The target is VapC, a bacterial ribonuclease from a family of toxins found in toxin–antitoxin systems. The site is a largely nonpolar patch on its helices, bordered by charged side chains and proline-containing loops.

Target sequence: MTYLLDVNVLIALINPSHIHSSVAHDWFASRAKESWATCPIVENGVVRILGNPRYPFSPAQSSPAGVARILSELRAIPGHVFWPDAVSLFDDAIVDLSRLRHSKEVTDTYLLALASSKGGKLATFDTHIATYTVRGGADALHLIPTA

Starting minibinder, 77 residues: MKVEKINGIPVVIVTRDTKEEAEEVKREVLEYRKKNSPHSKNPLKIEVEKDKDGKWEVKIYQALAALFLKILRLDSQ

Predicted starting complex, target first:
């Protein structure tokens, strides 16, 4: 089983001051470290968010370049695979576009579709991920327990 | 294991009873990083210092330190 890590999970792994840092480390070490994935959207998201000087408690206290160096080391941990953007929201075999109700669901739908297409799961802390937009989407979601 | 801010930088700290045990933690973290990222130019600062109670602190000035310690099973002391 390969886990595509959502941005919120990656930030929790990198930022030791994050509220879910301990949960993310425990989950990764026990469950995900054998086989886990990133894709361009989540990698770009981490660099953008943690590289913003207005982000409170950024561990790097630095530019996007500094965050990219940290993320490069994370990607070097054994078990990592990079998934290119090989799916489309317009692939009707994977995505049911008629069920996209809110613009905020677009990125989540894409990530869930990518994970489903790879036979993996999207790992996230977000309890509000809509799975009905992806055919078989409920089986492609992994909610990391936080309590 | 604990996380403290030192001069605005998050620092991961684990404690050992002896200097030798603390130096072994330092070596294991450095070896793990060297194995996985042999060409990294990211600084990895690790200090081994005796605290006021006579314990030995391993201070790791790196964002991924807590994850490395967890993977290596070195985080529990």
């Amino acid at each position: 089983m390969t886990y595509l890590l959502d941005v919120n999970v990656l930030i929790a792994l990198i930022n030791p001051s994050h509220i879910h840092s301990s949960v993310a480390h425990d989950w990764f070490a026990s469950r995900a470290k054998e086989s886990w994935a990133t894709c361009p959207i989540v990698e770009n998201g981490v660099v953008r968010i943690l590289g913003n000087p207005r982000y409170p408690f950024s561990p790097a206290q630095s530019s996007p370049a500094g965050v990219a160096r940290i993320l490069s080391e994370l990607r070097a941990i054994p078990g990592h695979v990079f998934w290119p953007d090989a799916v489309s929201l317009f692939d009707d075999a994977i995505v049911d576009l008629s069920r996209l109700r809110h613009s905020k669901e677009v990125t989540d739908t894409y990530l869930l579709a990518l994970a489903s297409s790879k036979g993996g799961k999207l790992a996230t802390f977000d309890t509000h991920i809509a799975t009905y937009t992806v055919r078989g989407g409920a089986d492609a979601l992994h909610l990391i327990p936080t309590a | 294991m604990k996380v403290e801010k030192i001069n605005g930088i998050p620092v991961v700290i684990v404690t050992r009873d002896t200097k030798e045990e603390a130096e072994e933690v330092k070596r294991e973290v450095l070896e793990y990083r060297k194995k996985n990222s042999p060409h990294s130019k990211n600084p990895l600062k690790i200090e081994v210092e005796k605290d006021k109670d006579g314990k030995w602190e391993v201070k790791i000035y790196q964002a991924l330190a807590a994850l490395f310690l967890k993977i290596l099973r070195l985080d529990s002391q």

The binder lays its second helix across target L13, I14, F28 and I77. Its first helix and the following loop face target E73, while two strands rest against target P16. Every structure and binding verdict here comes from computation, and none has been measured. Each variant is built on, and compared with, the best design so far, called the incumbent.

The first swap, N36Y, changes an asparagine in the binder's first helix that rests on target P78. Predicted affinity is lower. The tyrosine meets the same proline and finds no new partner, so the contacts leave the loss unexplained.

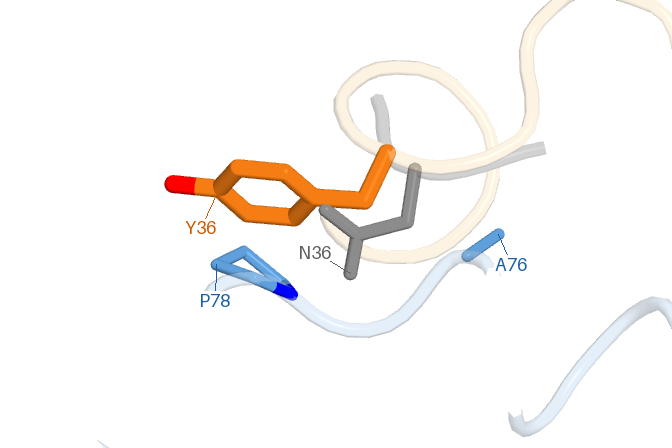
N36Y beside target A76 and P78, with the old side chain gray, the new one orange and target residues blue. Each close-up shows one of several predicted models, with close polar atoms joined by dashes; the discussion ignores those that don't recur across predictions.

R33H/A66H/K70Y alters both binder helices. R33 forms a salt bridge with target E73, A66 grazes target H25, and K70 lies on H25 while pairing with target D26. The variant is far inferior by the score and cannot be placed reliably on the target. Removing two salt bridges is a plausible cause, though no swap is tested alone.

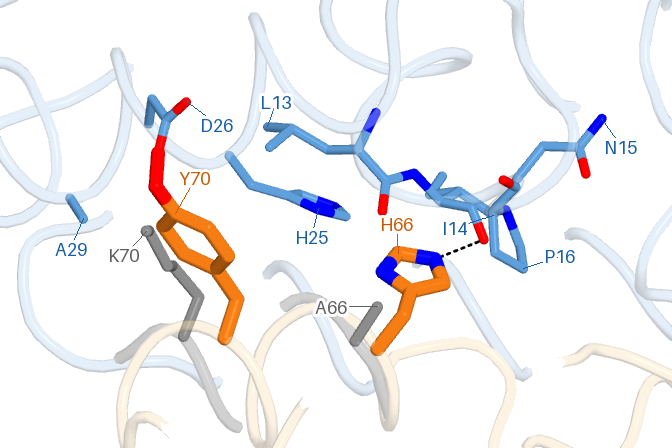
K70Y and A66H near target H25, D26 and A29.

In N42Y/L67H/K70Q, the binder exchanges a loop asparagine hydrogen-bonded to target E73, a helical leucine against target L13, H25 and F28, and the lysine paired with target D26. Predicted affinity is far lower, and no dependable binding mode emerges. A polar histidine may suit the leucine's greasy surroundings poorly, but either companion swap could also be responsible.

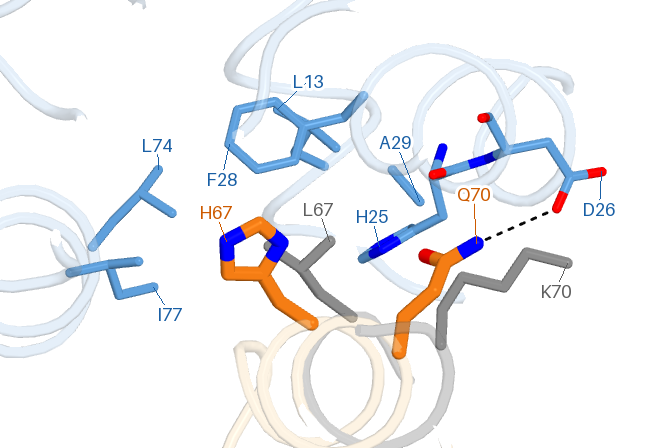
L67H and K70Q with target L13, H25, D26 and F28.

I9E falls on the binder's second strand, where the isoleucine makes no lasting contact with the target. Predicted affinity is far higher, and the variant becomes the incumbent. The glutamate settles against target S58 and A60, hydrogen-bonding to the serine and to the alanine's backbone. The gain probably arises because a carboxylate can accept hydrogen bonds from this loop, which a hydrocarbon cannot.

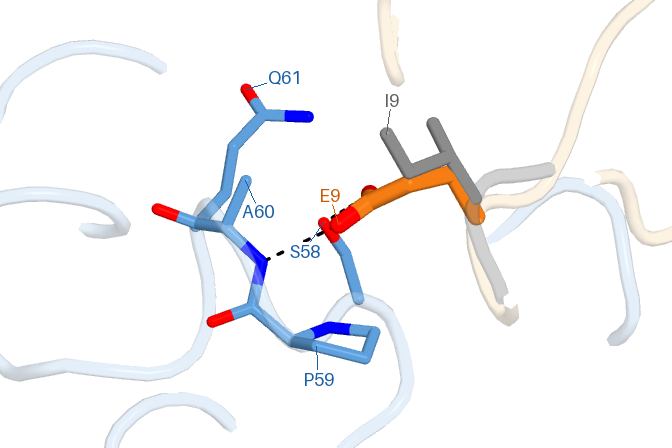
I9E beside target S58, P59, A60 and Q61.

With E9 in place, P10L/N36Y/F68Y replaces a strand proline touching target P16 and S58, the asparagine now on target A76, and a second-helix phenylalanine on target I77. By the score, the result is inferior. Binder L10 meets target P16 and F57, Y36 meets target P78, and Y68 hydrogen-bonds to target E73. Binder E9 loses its hold on S58, which may contribute, as may N36Y, already unfavorable alone.

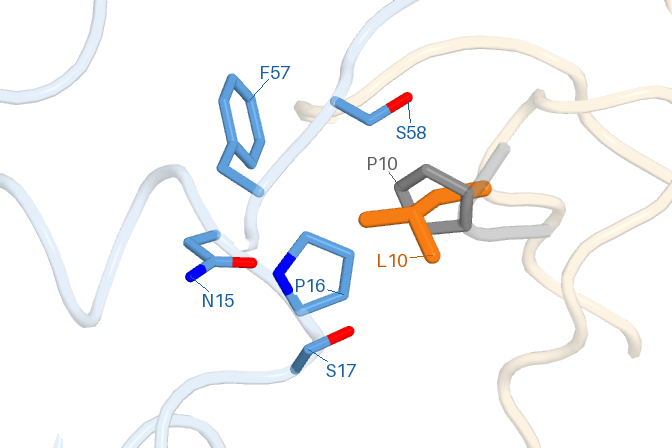
P10L among target P16, F57 and S58.

V3W enlarges a valine on the binder's first strand that sits against target P16. Predicted affinity turns out far lower. The tryptophan touches target P16 and S17 and hydrogen-bonds to the P16 backbone, but binder L71's position, here still isoleucine, parts from target F28. The large ring may win local contacts at the expense of the second helix's seating.

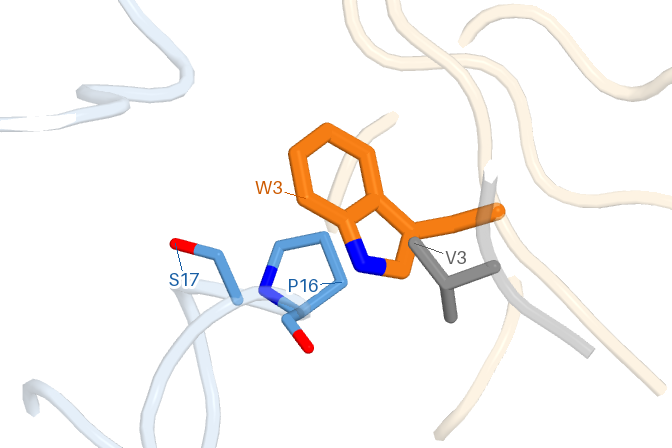
V3W next to target P16 and S17.

E9R/P10T/N42K changes the glutamate bonded to target S58 and A60, the proline on target P16 and S58, and the asparagine against target R69 and E73. This combination is far inferior by the score. The new strand residues only brush the target, and the lysine lies near positively charged R69. Lost hydrogen bonds and charge repulsion probably both count.

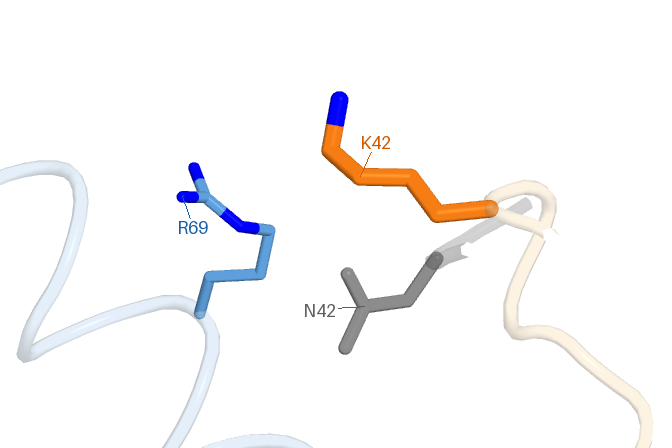
N42K near target R69, with the old binder laid onto the new pose.

G8T/S40M/A63M involves a loop glycine skimming target F57 and P59, a loop serine hydrogen-bonded to target E73, and a second-helix alanine against target F57 and I70. The variant has lower predicted affinity. T8 makes no steady contact, M40 lies on target R69 and E73 without the hydrogen bond, and M63 reaches target I14, N15, P16 and H25. The binder shifts, perhaps to accommodate the added bulk, and its E9 leaves target S58.

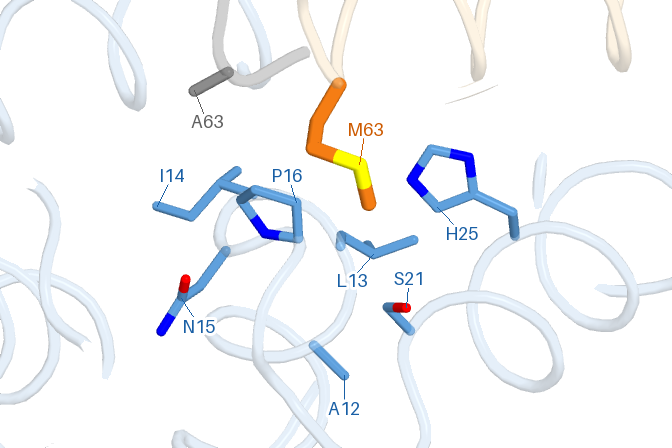
A63M among target I14, N15, P16 and H25.

E9N/S40T/K70Y acts on the binder's polar links to target S58 and A60, to E73, and to D26, respectively. Predicted affinity is far lower. The binder's placement is too uncertain to read new contacts, although tyrosine cannot supply the positive charge that pairs with D26.

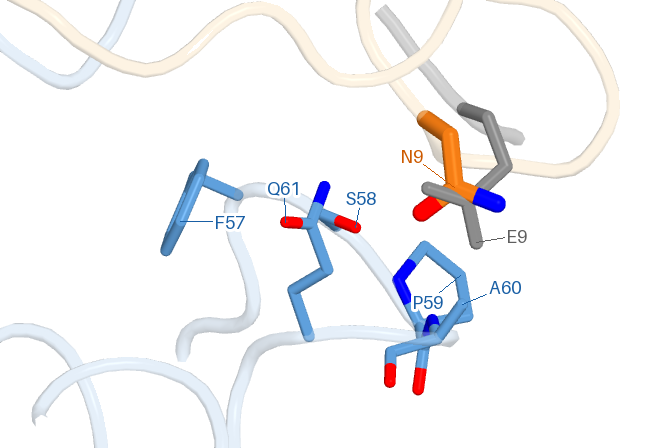
E9N near target S58 and A60, with the variant laid onto the earlier design's pose.

Around the end of the binder's first helix, R33K/N36H/S37A swaps the arginine paired with target E73, the asparagine on target A76, and a serine lightly touching both. The variant proves far inferior by the score. The lysine keeps the salt bridge, the histidine meets target P78, and the alanine stays marginal. Binder positions 33 and 42 both lose close packing against E73, suggesting that charge pairing alone is not enough there.

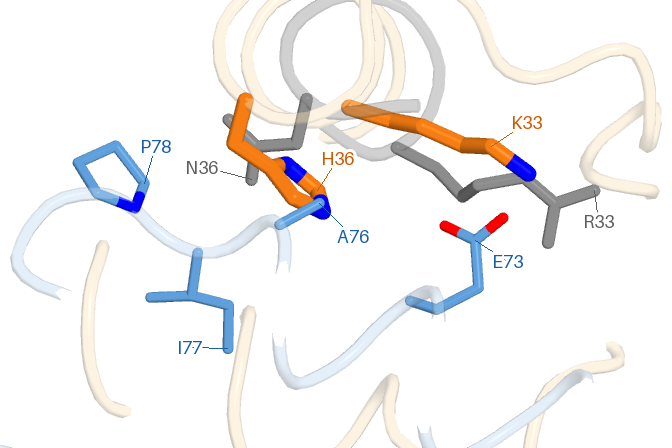
N36H and R33K with target E73, A76 and P78.

E9I/S37I/L67V changes the glutamate bonded to target S58 and A60, the serine near target E73 and A76, and the leucine on target L13, H25 and F28. Far lower predicted affinity follows. I37 now presses on E73 and A76, but I9 only grazes target Q61 and the shorter V67 misses H25. Undoing the earlier gain at binder position 9 could explain much of the drop.

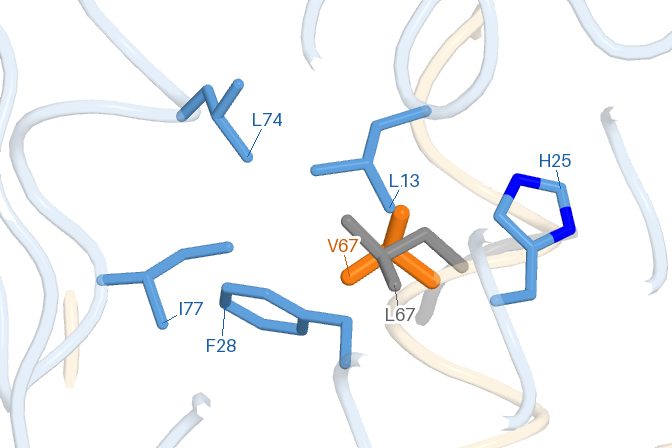
L67V facing target L13, H25 and F28.

P10L/F68Y/I71L replaces the proline on target P16 and S58, the phenylalanine on target I77, and a second-helix isoleucine on target F28 and I77. The variant is superior by the score, and all three swaps join E9 in the new incumbent. L10 spans target P16, F57 and P59, Y68 stays on I77, and L71 adds target A29 and K33. Binder S37 gains a hydrogen bond to target E73, while E9 gives up its bonds to the target loop. Broader nonpolar packing seems to outweigh that loss. P10L/F68Y fares worse alongside N36Y, so the difference lies in adding I71L, keeping N36, or both.

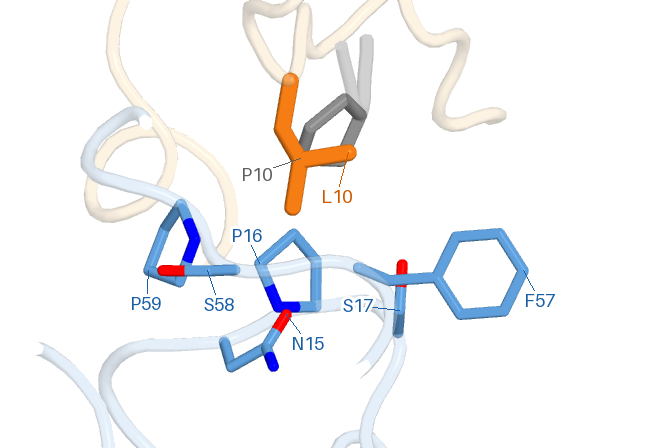
P10L with target P16, F57 and P59.

N7Y/G8A/S37V alters binder loops: N7 and G8 brush target Q61, and S37 now hydrogen-bonds to target E73. Predicted affinity is far lower than the incumbent's. Y7 finds no steady partner, A8 meets target P59, and V37 lies against target E73, A76 and I77. Valine lacks the serine's hydroxyl and binder L67 leaves target L13, either of which could matter.

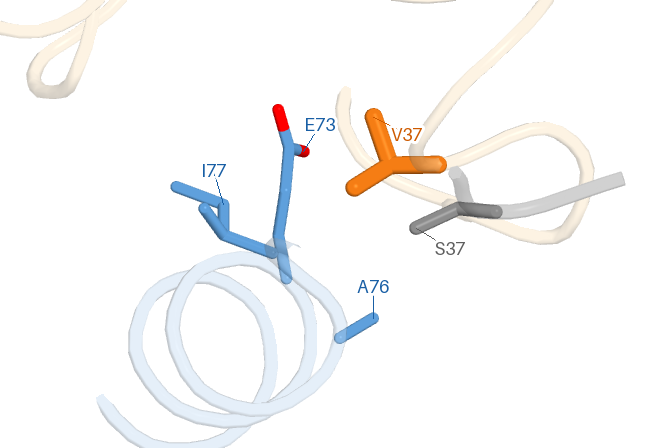
S37V beside target E73, A76 and I77.

E9L revisits the strand glutamate, which in this incumbent only skims target Q61. Predicted affinity is essentially unchanged, and E9 stays. The leucine rests on target A60 and Q61, and binder G8 forms a backbone hydrogen bond with A60. With the glutamate's hydrogen bonds already gone, there is apparently little to lose by replacing it.

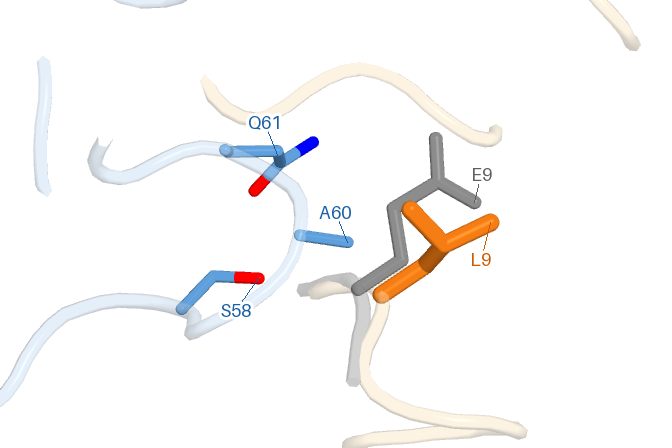
E9L alongside target S58, A60 and Q61.

N36L/A63S/L67W exchanges helical residues that touch, in turn, target A76, target P16 and P59, and target L13, H25 and I77. By the score it is far inferior. L36 spreads over target A76 to P78, S63 hydrogen-bonds to target Q61, and W67 additionally reaches target F28 and W36. Yet binder L10 leaves P16, and S37 loses its bond to target E73. The larger side chains may disturb the fit elsewhere.

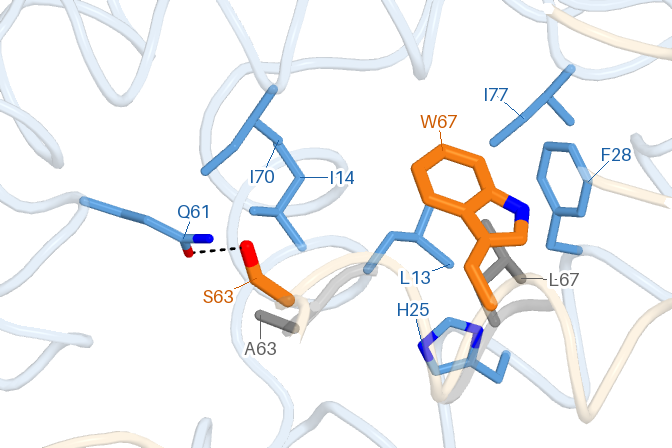
L67W and A63S with target L13, H25, F28 and Q61.

L64A shortens a second-helix leucine lodged among target I14, E73 and L74. Predicted affinity is far lower. Alanine scarcely reaches the surface, and binder R33, S37 and N42 lose contacts around target E73 and R69. The leucine likely fills a nonpolar hollow and also steadies the neighboring polar network.

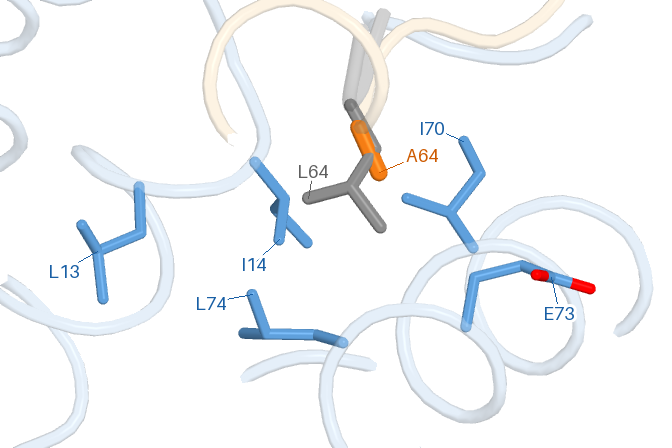
L64A amid target I14, I70, E73 and L74.

L10N/S37I/A66F changes the leucine on target P16, F57 and P59, the serine bonded to target E73, and an alanine grazing target P16 and H25. The outcome is inferior by the score. N10 hydrogen-bonds to target N15, S17 and the F57 backbone, I37 rests on target E73 and A76, and F66 meets H25. Binder E9 even regains its loop bonds. These polar gains may not repay the cost of shedding water, together with the lost packing and serine bond.

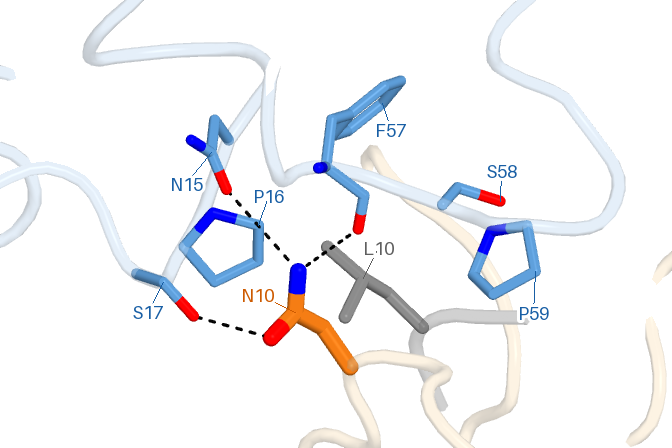
L10N among target N15, P16, S17 and F57.

N42K replaces the loop asparagine that hydrogen-bonds to target S72, E73 and the backbone of R69. This single swap gives far lower predicted affinity. The lysine sits close to R69, the binder shifts, and its S37 and S40 both lose their bonds to E73. The likely cause is the exchange of a compact amide, able to donate and accept hydrogen bonds, for a repelling charge.

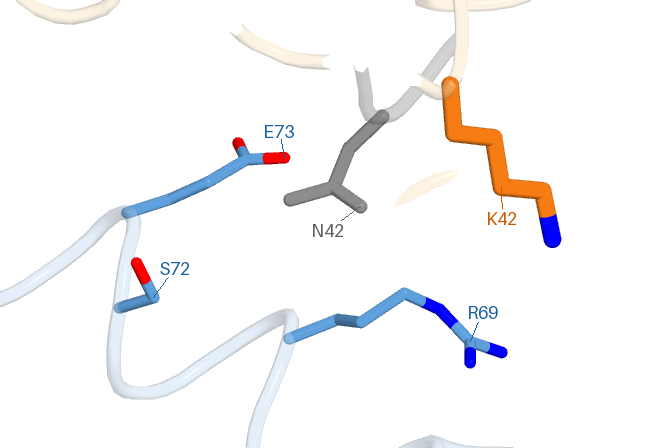
N42K with target R69, S72 and E73.

E9D/N42H/Y68R swaps the glutamate near target Q61, the same asparagine at target R69, S72 and E73, and the tyrosine on target I77. The variant is far inferior by the score, with no trustworthy placement. Disrupting the asparagine's bonds and bringing a charge to a nonpolar contact are both plausible causes.

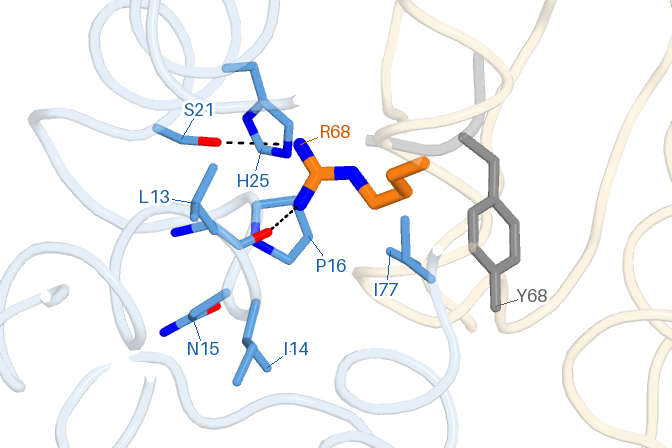
Y68R with target L13, I14, H25 and I77.

The best design overall carries I9E/P10L/F68Y/I71L. Its interface is modelled with confidence, and its predicted affinity is far higher than that of the start.

Final sequence: MKVEKINGELVVIVTRDTKEEAEEVKREVLEYRKKNSPHSKNPLKIEVEKDKDGKWEVKIYQALAALYLKLLRLDSQ

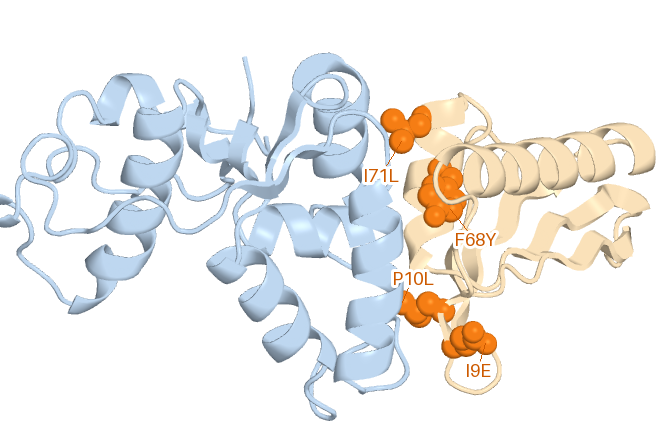
The final complex, with the target pale blue, the binder pale orange and side chains that differ from the start as orange spheres.

The predictions favor a binder whose second helix offers fitted nonpolar side chains: L64 against target I14 and L74, L67 against target L13, H25 and I77, an aromatic residue at 68 on I77, and L71 against target F28 and A29. Of these, L64 has the most direct support. At the helix's edge, positively charged K70 pairs with target D26.

Around target E73, they favor arginine at binder position 33 and small hydrogen-bonding residues at 37, 40 and 42, with the clearest evidence for N42. On the strands, they favor modest nonpolar residues, V3 and L10, against target P16. Glutamate at binder position 9 helps when it can bond to target S58 and A60, but leucine serves about equally in the final setting.

The changes to avoid, by these predictions, are a positive charge beside target R69, a truncated side chain at binder position 64, and large aromatic rings at binder positions 3 or 36. Added contacts are seldom favored when they loosen the helix's packing or the network around target E73.